# Mutating a nanobody against TcaA

The target is the teicoplanin resistance associated membrane protein TcaA, from Bacillales.

Target sequence: MPVKLKFNKDQIEKHQKNAEIKEDVQTFMEDYTDALNEAYEEEEFSYVSSYFKSDSKAADHIEDRVESGDDVEYSDPKVTKYSKNGDTVTIETEKKDKSGNTIRSQYVLDYDDLLSDFEIKSYTDI

Starting nanobody, numbered sequentially along the chain: QVQLQESGGGLVQPGGSLRLSCAASGTTIAFKRFGWYRQAPGKERELVASIGPRGRTKYAESVEGRFTISRDNVKNTLYLQMNSLKPEDTAMYYCRDFSYKSWGQGTQVTVSS

The predicted pose of the binder on its target:
């Protein structure tokens, strides 16, 4: 007798929703990278501040770098790993710096399921 | 204070078109992320379309190919062009400023034969 795999309605909806969240975080990281580049160019953290969870260490770190006048520009951000546990989304990304070097990072994000939106809590270059 | 005012909703037959507007004040739409959400009776609010700081767009699968988000930086106004409307597009439509997490009051779209 064949082994029958079946998903109930809730499991099907969860799989579809999770795939949408994975695509959405890629778009979020593209928009974040554009905003981050503007912040570095203008030396003004307010261009990117709304992407961070309020009072996060990640926000403070980026603010310091932006205001110090670092000559930073990134391109081609890609989400390379993704996991979700409750409202926490953890990703790894790759992006290119001005010299074409690959920069790898891990981000921890808060996800708001009702609004389909993210905030950055922390990140680490890896 | 950020204020967002939607307009352009109405009653339209299936297959018809509408263009929604969201006039912004107290914020600028240029170089910021904005979006349109909708909420049908008995359903949760859902993202329909968004536009990023450099103009990158994203659409819900159910509207892709039929709806187009755009903005006019001179008028400080966000648009949603809705073509080939279906009864399932019936909802209250809201614009959202992601930076200030602000919402408009909404505009009703009703698609009925």

All structures and binding outcomes here are computed predictions, not measurements.

## F98K

What does F98K, in the binder's CDR3, do to the starting template? The mutant is inferior by the score. Phe98 packs against the target's Asp117, and Lys98 does likewise without forming a salt bridge. The contacts do not explain the decline, and the template stays.

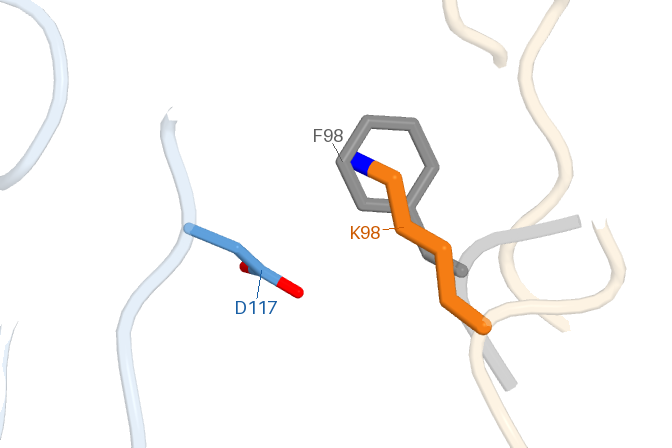
F98K beside the target's Asp117, with the old side chain gray, the new one orange and target residues blue. Throughout, dashed lines are the polar contacts of just the one model drawn; the text goes by what most predictions agree on, which may be fewer bonds.

## R33H and F98Y

How do R33H in CDR1 and F98Y in CDR3 fare together? The calculation strongly disfavors them, and neither is kept. In the template, Arg33 lies against the target's Phe28 and Asp31 and forms a salt bridge with Asp117. The mutant cannot be placed reliably. Histidine, shorter and mostly uncharged, may be unable to supply that bridge, but the added hydroxyl of Tyr98 could also matter.

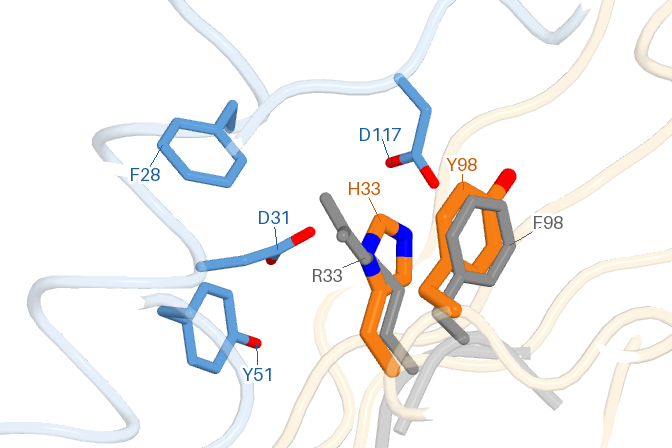
R33H and F98Y with the target's Phe28, Asp31, Tyr51 and Asp117.

## R96K and S99D

What follows from pairing R96K with S99D in CDR3? They are expected to reduce affinity sharply, so the template stands. Arg96 bridges to the target's Asp117, while Ser99 only grazes its Ser50. No dependable pose emerges for the mutant. Lysine keeps the charge but lacks arginine's broad hydrogen-bonding group, and aspartate brings negative charge toward an acidic target. Either could contribute.

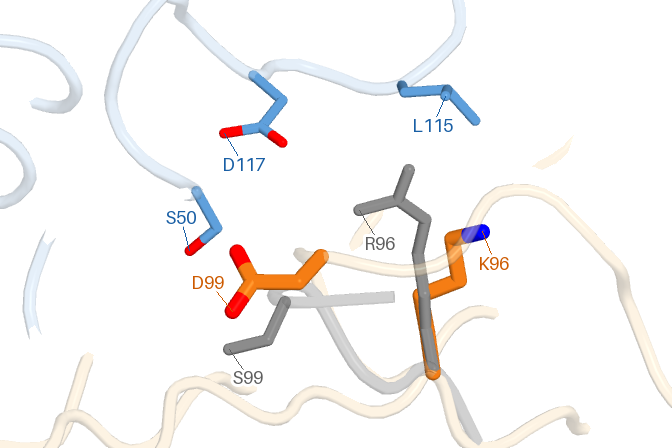
R96K and S99D laid onto the template's pose, near the target's Ser50, Leu115 and Asp117.

## F98R

How does F98R compare with the template? The two are about level by the score, and Phe98 stays. Where the phenylalanine simply packs, Arg98 forms a salt bridge with the target's Asp117 and a hydrogen bond to the backbone of Ser116. The binder's Arg33 trades the target's Phe28 for Tyr51, and Ser99 gains a hydrogen bond to Ser50. Extra polar bonds need not give a net gain, perhaps because the groups involved must first shed water.

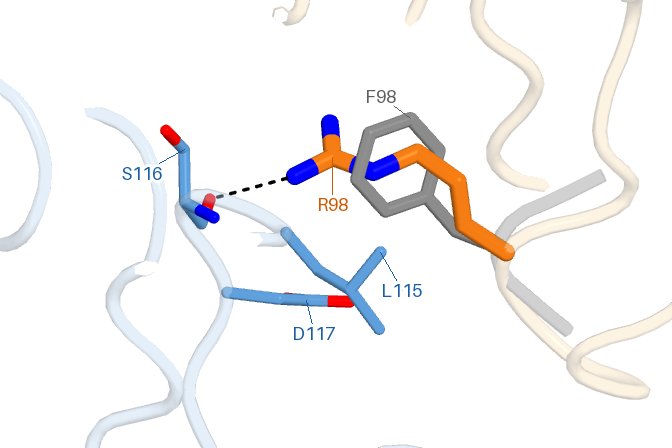
F98R with the target's Leu115, Ser116 and Asp117.

## Y100D

What is the effect of Y100D in CDR3? This mutant is superior by the score and becomes the template. Neither Tyr100 nor Asp100 makes steady contact with the target. Elsewhere, the binder's Arg33 gains packing against Tyr51, its framework Leu47 meets Ser116, and its Ser99 hydrogen-bonds to Ser50. The effect therefore seems indirect, possibly a change in how the loop sits.

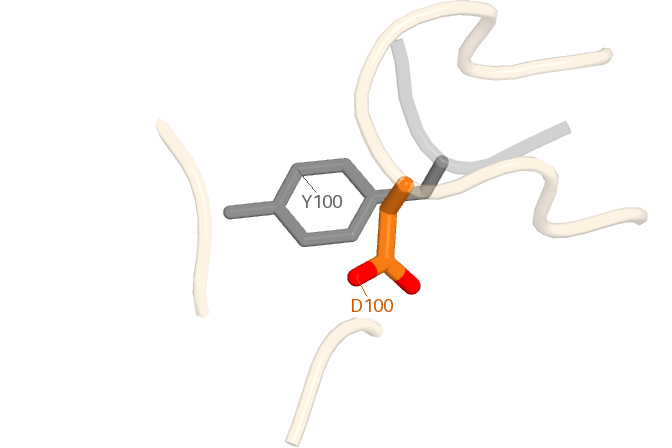
Y100D, with no target residue close enough to draw.

## R54A and S99G

What happens when R54A in CDR2 joins S99G in CDR3? The pair is heavily disfavored by the calculation and is dropped. Arg54 packs against Asp34 and bridges to Glu38 on a target helix, whereas Ala54 scarcely reaches Asp34. Gly99 has no hydroxyl to keep the hydrogen bond with the target's Ser50. Both mutations remove interactions, so this mutant cannot show which loss matters more.

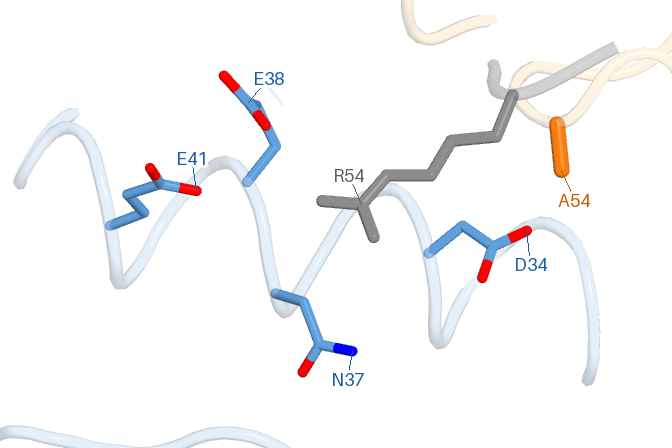
R54A with the target's Asp34, Asn37, Glu38 and Glu41.

## R54H and F98H

How does the template respond to two histidines, R54H and F98H? The mutant is far inferior by the score and is set aside. Its pose is too uncertain to read. Histidine may be a poor substitute for Arg54 at the target's Asp34 and Glu38, but Phe98, which rests on Asp117, changes at the same time.

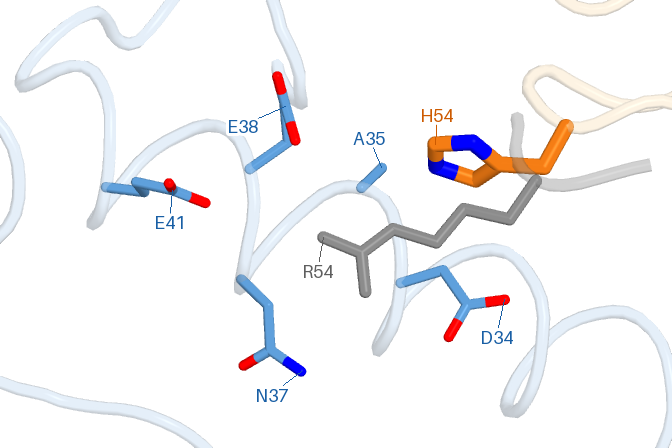
R54H with the target's Asp34, Ala35, Asn37, Glu38 and Glu41.

## K32N

What does K32N in CDR1 do by itself? It is expected to reduce affinity greatly, and the template keeps its lysine. Lys32 has no steady partner on the target, yet the mutant yields no trustworthy pose. A positive charge is lost, but the contacts offer no explanation for so large an effect.

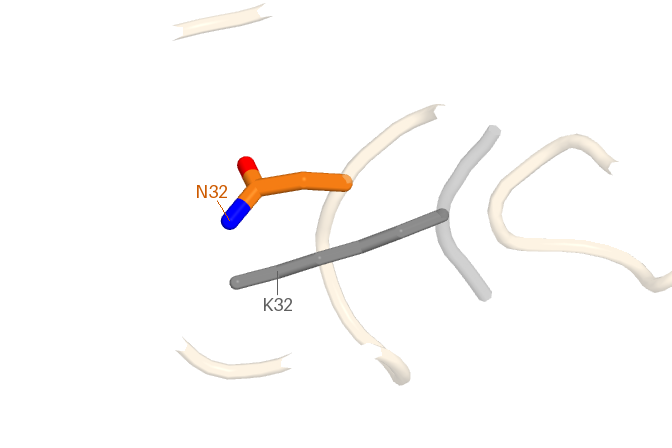
K32N, with no target residue within drawing range.

## P53V and R54I

How do the neighboring CDR2 mutations P53V and R54I fare? The calculation favors them, and both enter the template. Pro53 packs against the target's Asp31, whereas Val53 reaches Ala35, Tyr47 and Tyr51. Ile54 gives up the salt bridge to Glu38 but packs against both that residue and Asp34.

The binder's Arg33 leaves Phe28 and Asp31 and hydrogen-bonds to the backbone of Ser50, while Arg56 exchanges its salt bridge with Asp31 for packing. A branched nonpolar side chain plausibly suits the patch of alanine and tyrosine rings, though this mutant does not separate the valine's contribution from the isoleucine's.

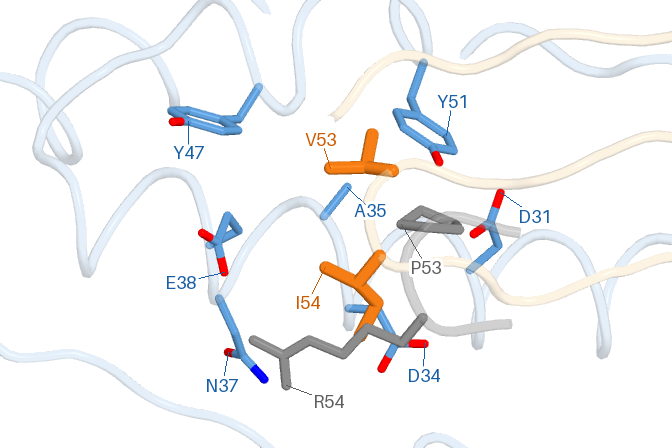
P53V and R54I with the target's Asp31, Asp34, Ala35, Asn37, Glu38, Tyr47 and Tyr51.

## A30R and K32N

What comes of combining A30R and K32N in CDR1? By the score the result is much inferior, and neither is adopted. Ala30 and Lys32 have no steady target contacts, and their replacements merely brush Glu38 and Ser50, respectively. The pose shifts, and the binder's Leu47, Val53 and Arg56 lose their packing against the target's Ser116, Ala35 and Asp31, in that order. The marginal new contacts apparently do not make up for this.

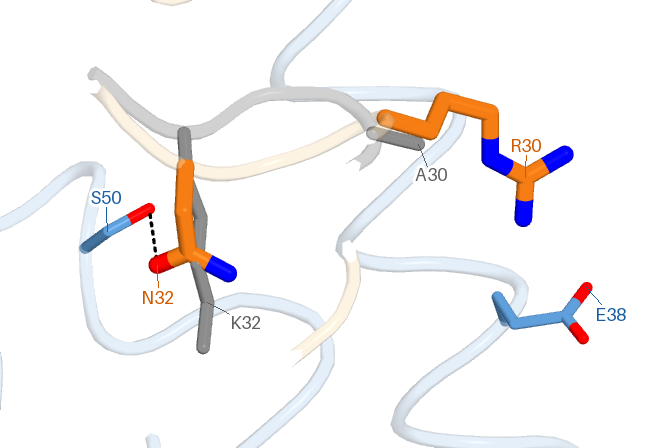
A30R and K32N near the target's Glu38 and Ser50, with the old binder laid onto the new pose.

## F31M and R33L

What do F31M and R33L do in CDR1? A large reduction in affinity is expected, leaving the template unchanged. Phe31 rests against the target's Glu38 and Tyr47. Arg33 hydrogen-bonds to Ser50, packs against Tyr51 and bridges to Asp117. The mutant has no reliable placement. Leucine cannot make those polar bonds and methionine lacks a flat ring, so either loss may be responsible.

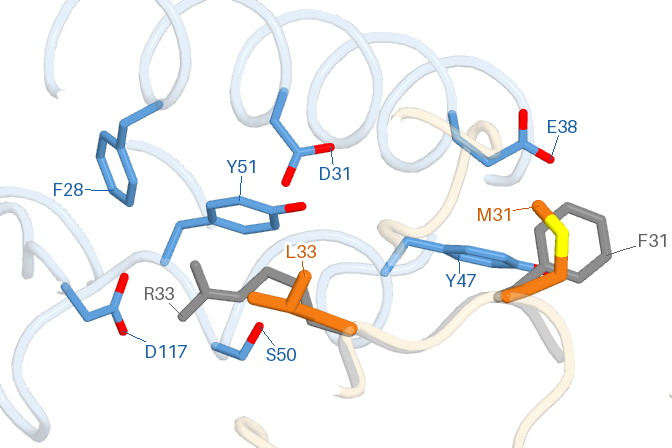
F31M and R33L laid onto the template's pose, with target residues including Glu38, Tyr47, Ser50, Tyr51 and Asp117.

## R33T and R56H

What is the outcome of R33T in CDR1 with R56H in CDR2? The calculation disfavors this mutant by a wide margin, and both arginines stay. Arg56 packs against the target's Glu30 and Asp31 and bridges to Glu30 and Asp34, while Arg33 pairs with Asp117. The mutant's position is unresolved. Removing two long, positive side chains probably leaves two acidic sites poorly matched.

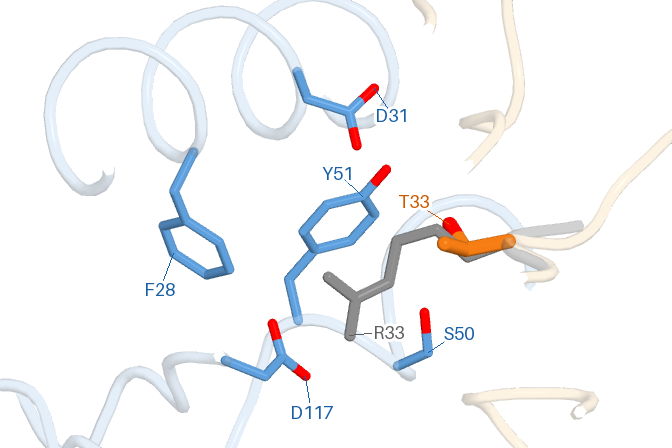
R33T laid onto the template's pose, near the target's Phe28, Asp31, Ser50, Tyr51 and Asp117.

## I54R and S99G

How does the template take I54R together with S99G? They are expected to enhance affinity, and both are carried forward. Ile54 only packs against the target's Asp34 and Glu38. Arg54 keeps those contacts, adds Asn37, and forms salt bridges with Glu38 and Glu41. The binder's Val53 also gains packing against Glu38.

Gly99, like the serine in this template, hardly touches the target's Ser50. The new salt bridges are the likelier source of the gain, although the glycine is not tested alone.

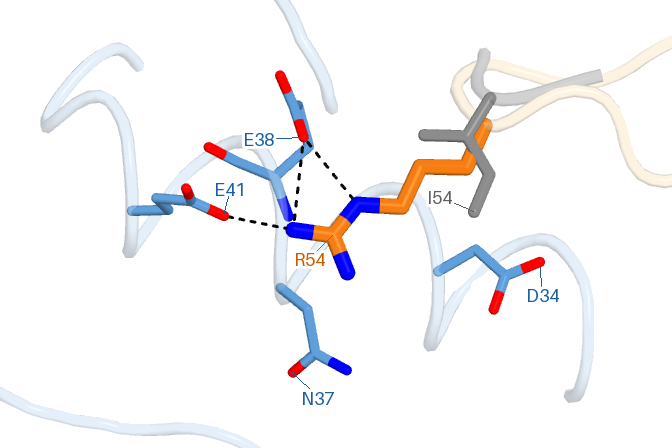
I54R with the target's Asp34, Asn37, Glu38 and Glu41.

## A30R and F98K

What results from adding two positive charges through A30R and F98K? The mutant is disfavored by the calculation and is not kept. Arg30, like Ala30, finds no steady target partner. Lys98 replaces the phenylalanine's packing against the target's Asp117 with a salt bridge. These contacts leave the decline unexplained, but added positive charge is evidently no guarantee of improvement on an acidic surface.

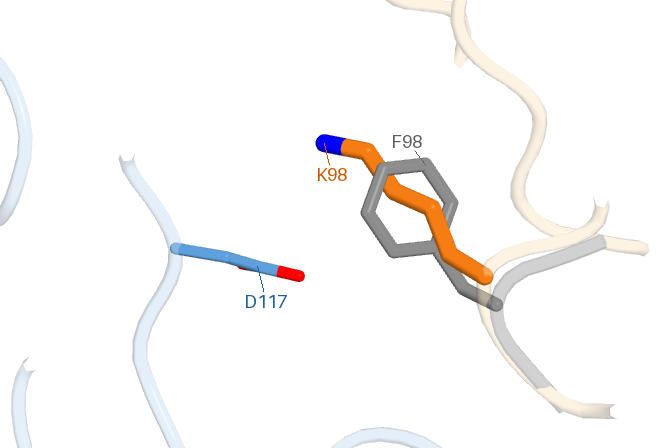
F98K next to the target's Asp117.

## K32N on the Val53, Gly99 and Asp100 template

What does K32N do in this setting? It is expected to leave affinity about unchanged, and Lys32 stays. Asn32 just grazes the target's Ser46, where lysine has no steady contact. The binder's Arg33 gains a hydrogen bond to Ser50, while Phe31 loses Glu38 and Val53 loses Tyr51. The contrast with the earlier K32N mutant suggests that this mutation's effect depends on the surrounding sequence.

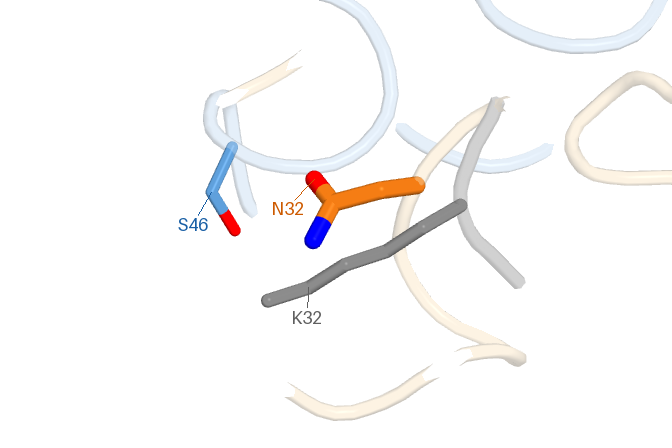
K32N near the target's Ser46.

## F31N and R33F

How do F31N and R33F perform in CDR1? They are far inferior by the score, and the template is retained. No credible pose is found. Asparagine offers little to replace Phe31's ring against the target's Glu38 and Tyr47. Phenylalanine at 33 might pack against Tyr51 but cannot pair with Asp117 as arginine does. The two effects cannot be separated.

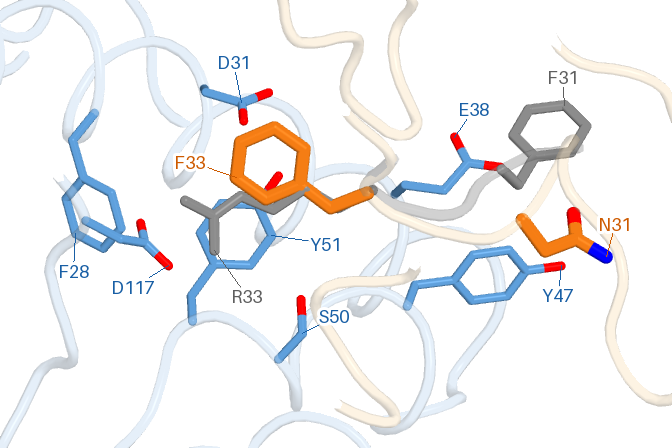
F31N and R33F laid onto the template's pose, with target residues including Glu38, Tyr47, Tyr51 and Asp117.

## F98K on the Val53, Gly99 and Asp100 template

What does F98K do alone here? The calculation has no clear preference, so Phe98 remains. Lys98 bridges to the target's Asp117 in place of the phenylalanine's packing. That aspartate already pairs with the binder's Arg33, so another partner may add little. The result also points to A30R, alone or in combination, as the source of the decline when the two are paired.

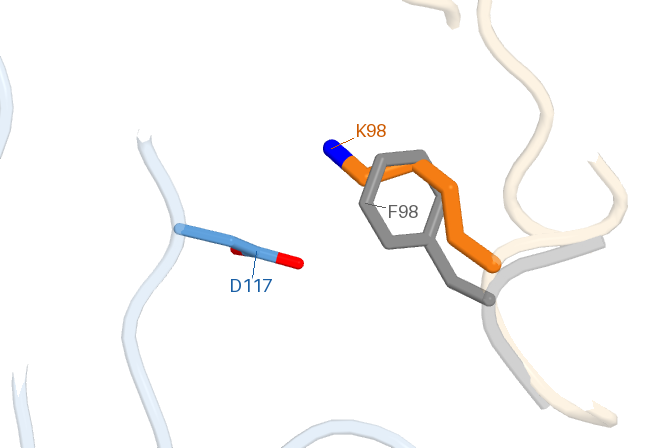
F98K and the target's Asp117.

## The final template: P53V, S99G and Y100D

The best design carries these three mutations, with Arg54 restored. It is far superior to the start by the score, and its interface is predicted with confidence.

Final sequence: QVQLQESGGGLVQPGGSLRLSCAASGTTIAFKRFGWYRQAPGKERELVASIGVRGRTKYAESVEGRFTISRDNVKNTLYLQMNSLKPEDTAMYYCRDFGDKSWGQGTQVTVSS

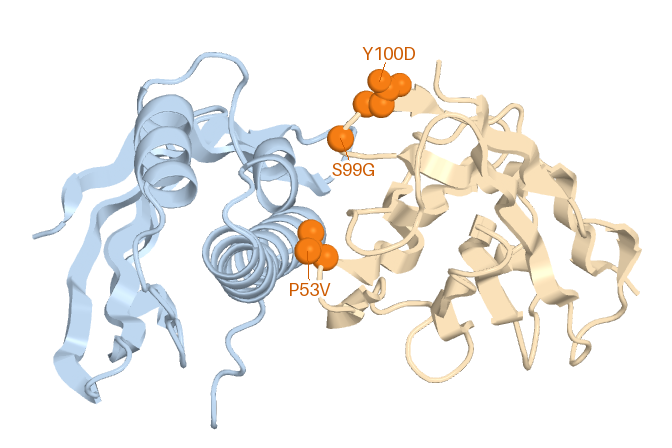
The final complex, with the target pale blue, the binder pale orange and the side chains that differ from the start as orange spheres.

## What TcaA wants from a binder

The predictions favor long, positive side chains placed opposite particular target acids. In CDR2, Arg54 pairs with Glu38 and Glu41, Arg56 with Glu30 and Asp34, and Lys58 with Asp24. On the target's strand, Asp117 pairs with the binder's Arg33, and Glu119 with its Lys101.

They also favor nonpolar packing among these charges: the binder's Val53 against Ala35, Tyr47 and Tyr51, and its Phe31 against Glu38 and Tyr47. Framework Tyr37 and Trp103 cover the target's Leu115, with Tyr37 also hydrogen-bonding to its backbone, though neither is mutated here. In CDR3, Asp100 is favored over tyrosine without any steady contact, and Gly99 is accepted alongside Arg54.

The calculations argue against replacing the binder's Arg33, Phe31, Arg56 or Arg96, or putting alanine or histidine at 54, although all this evidence comes from double mutants. Arginine at 30 appears only in disfavored mutants, and a positive side chain at 98 brings no predicted gain over phenylalanine. Charge seems to help most where it reaches a target acid that still lacks a partner.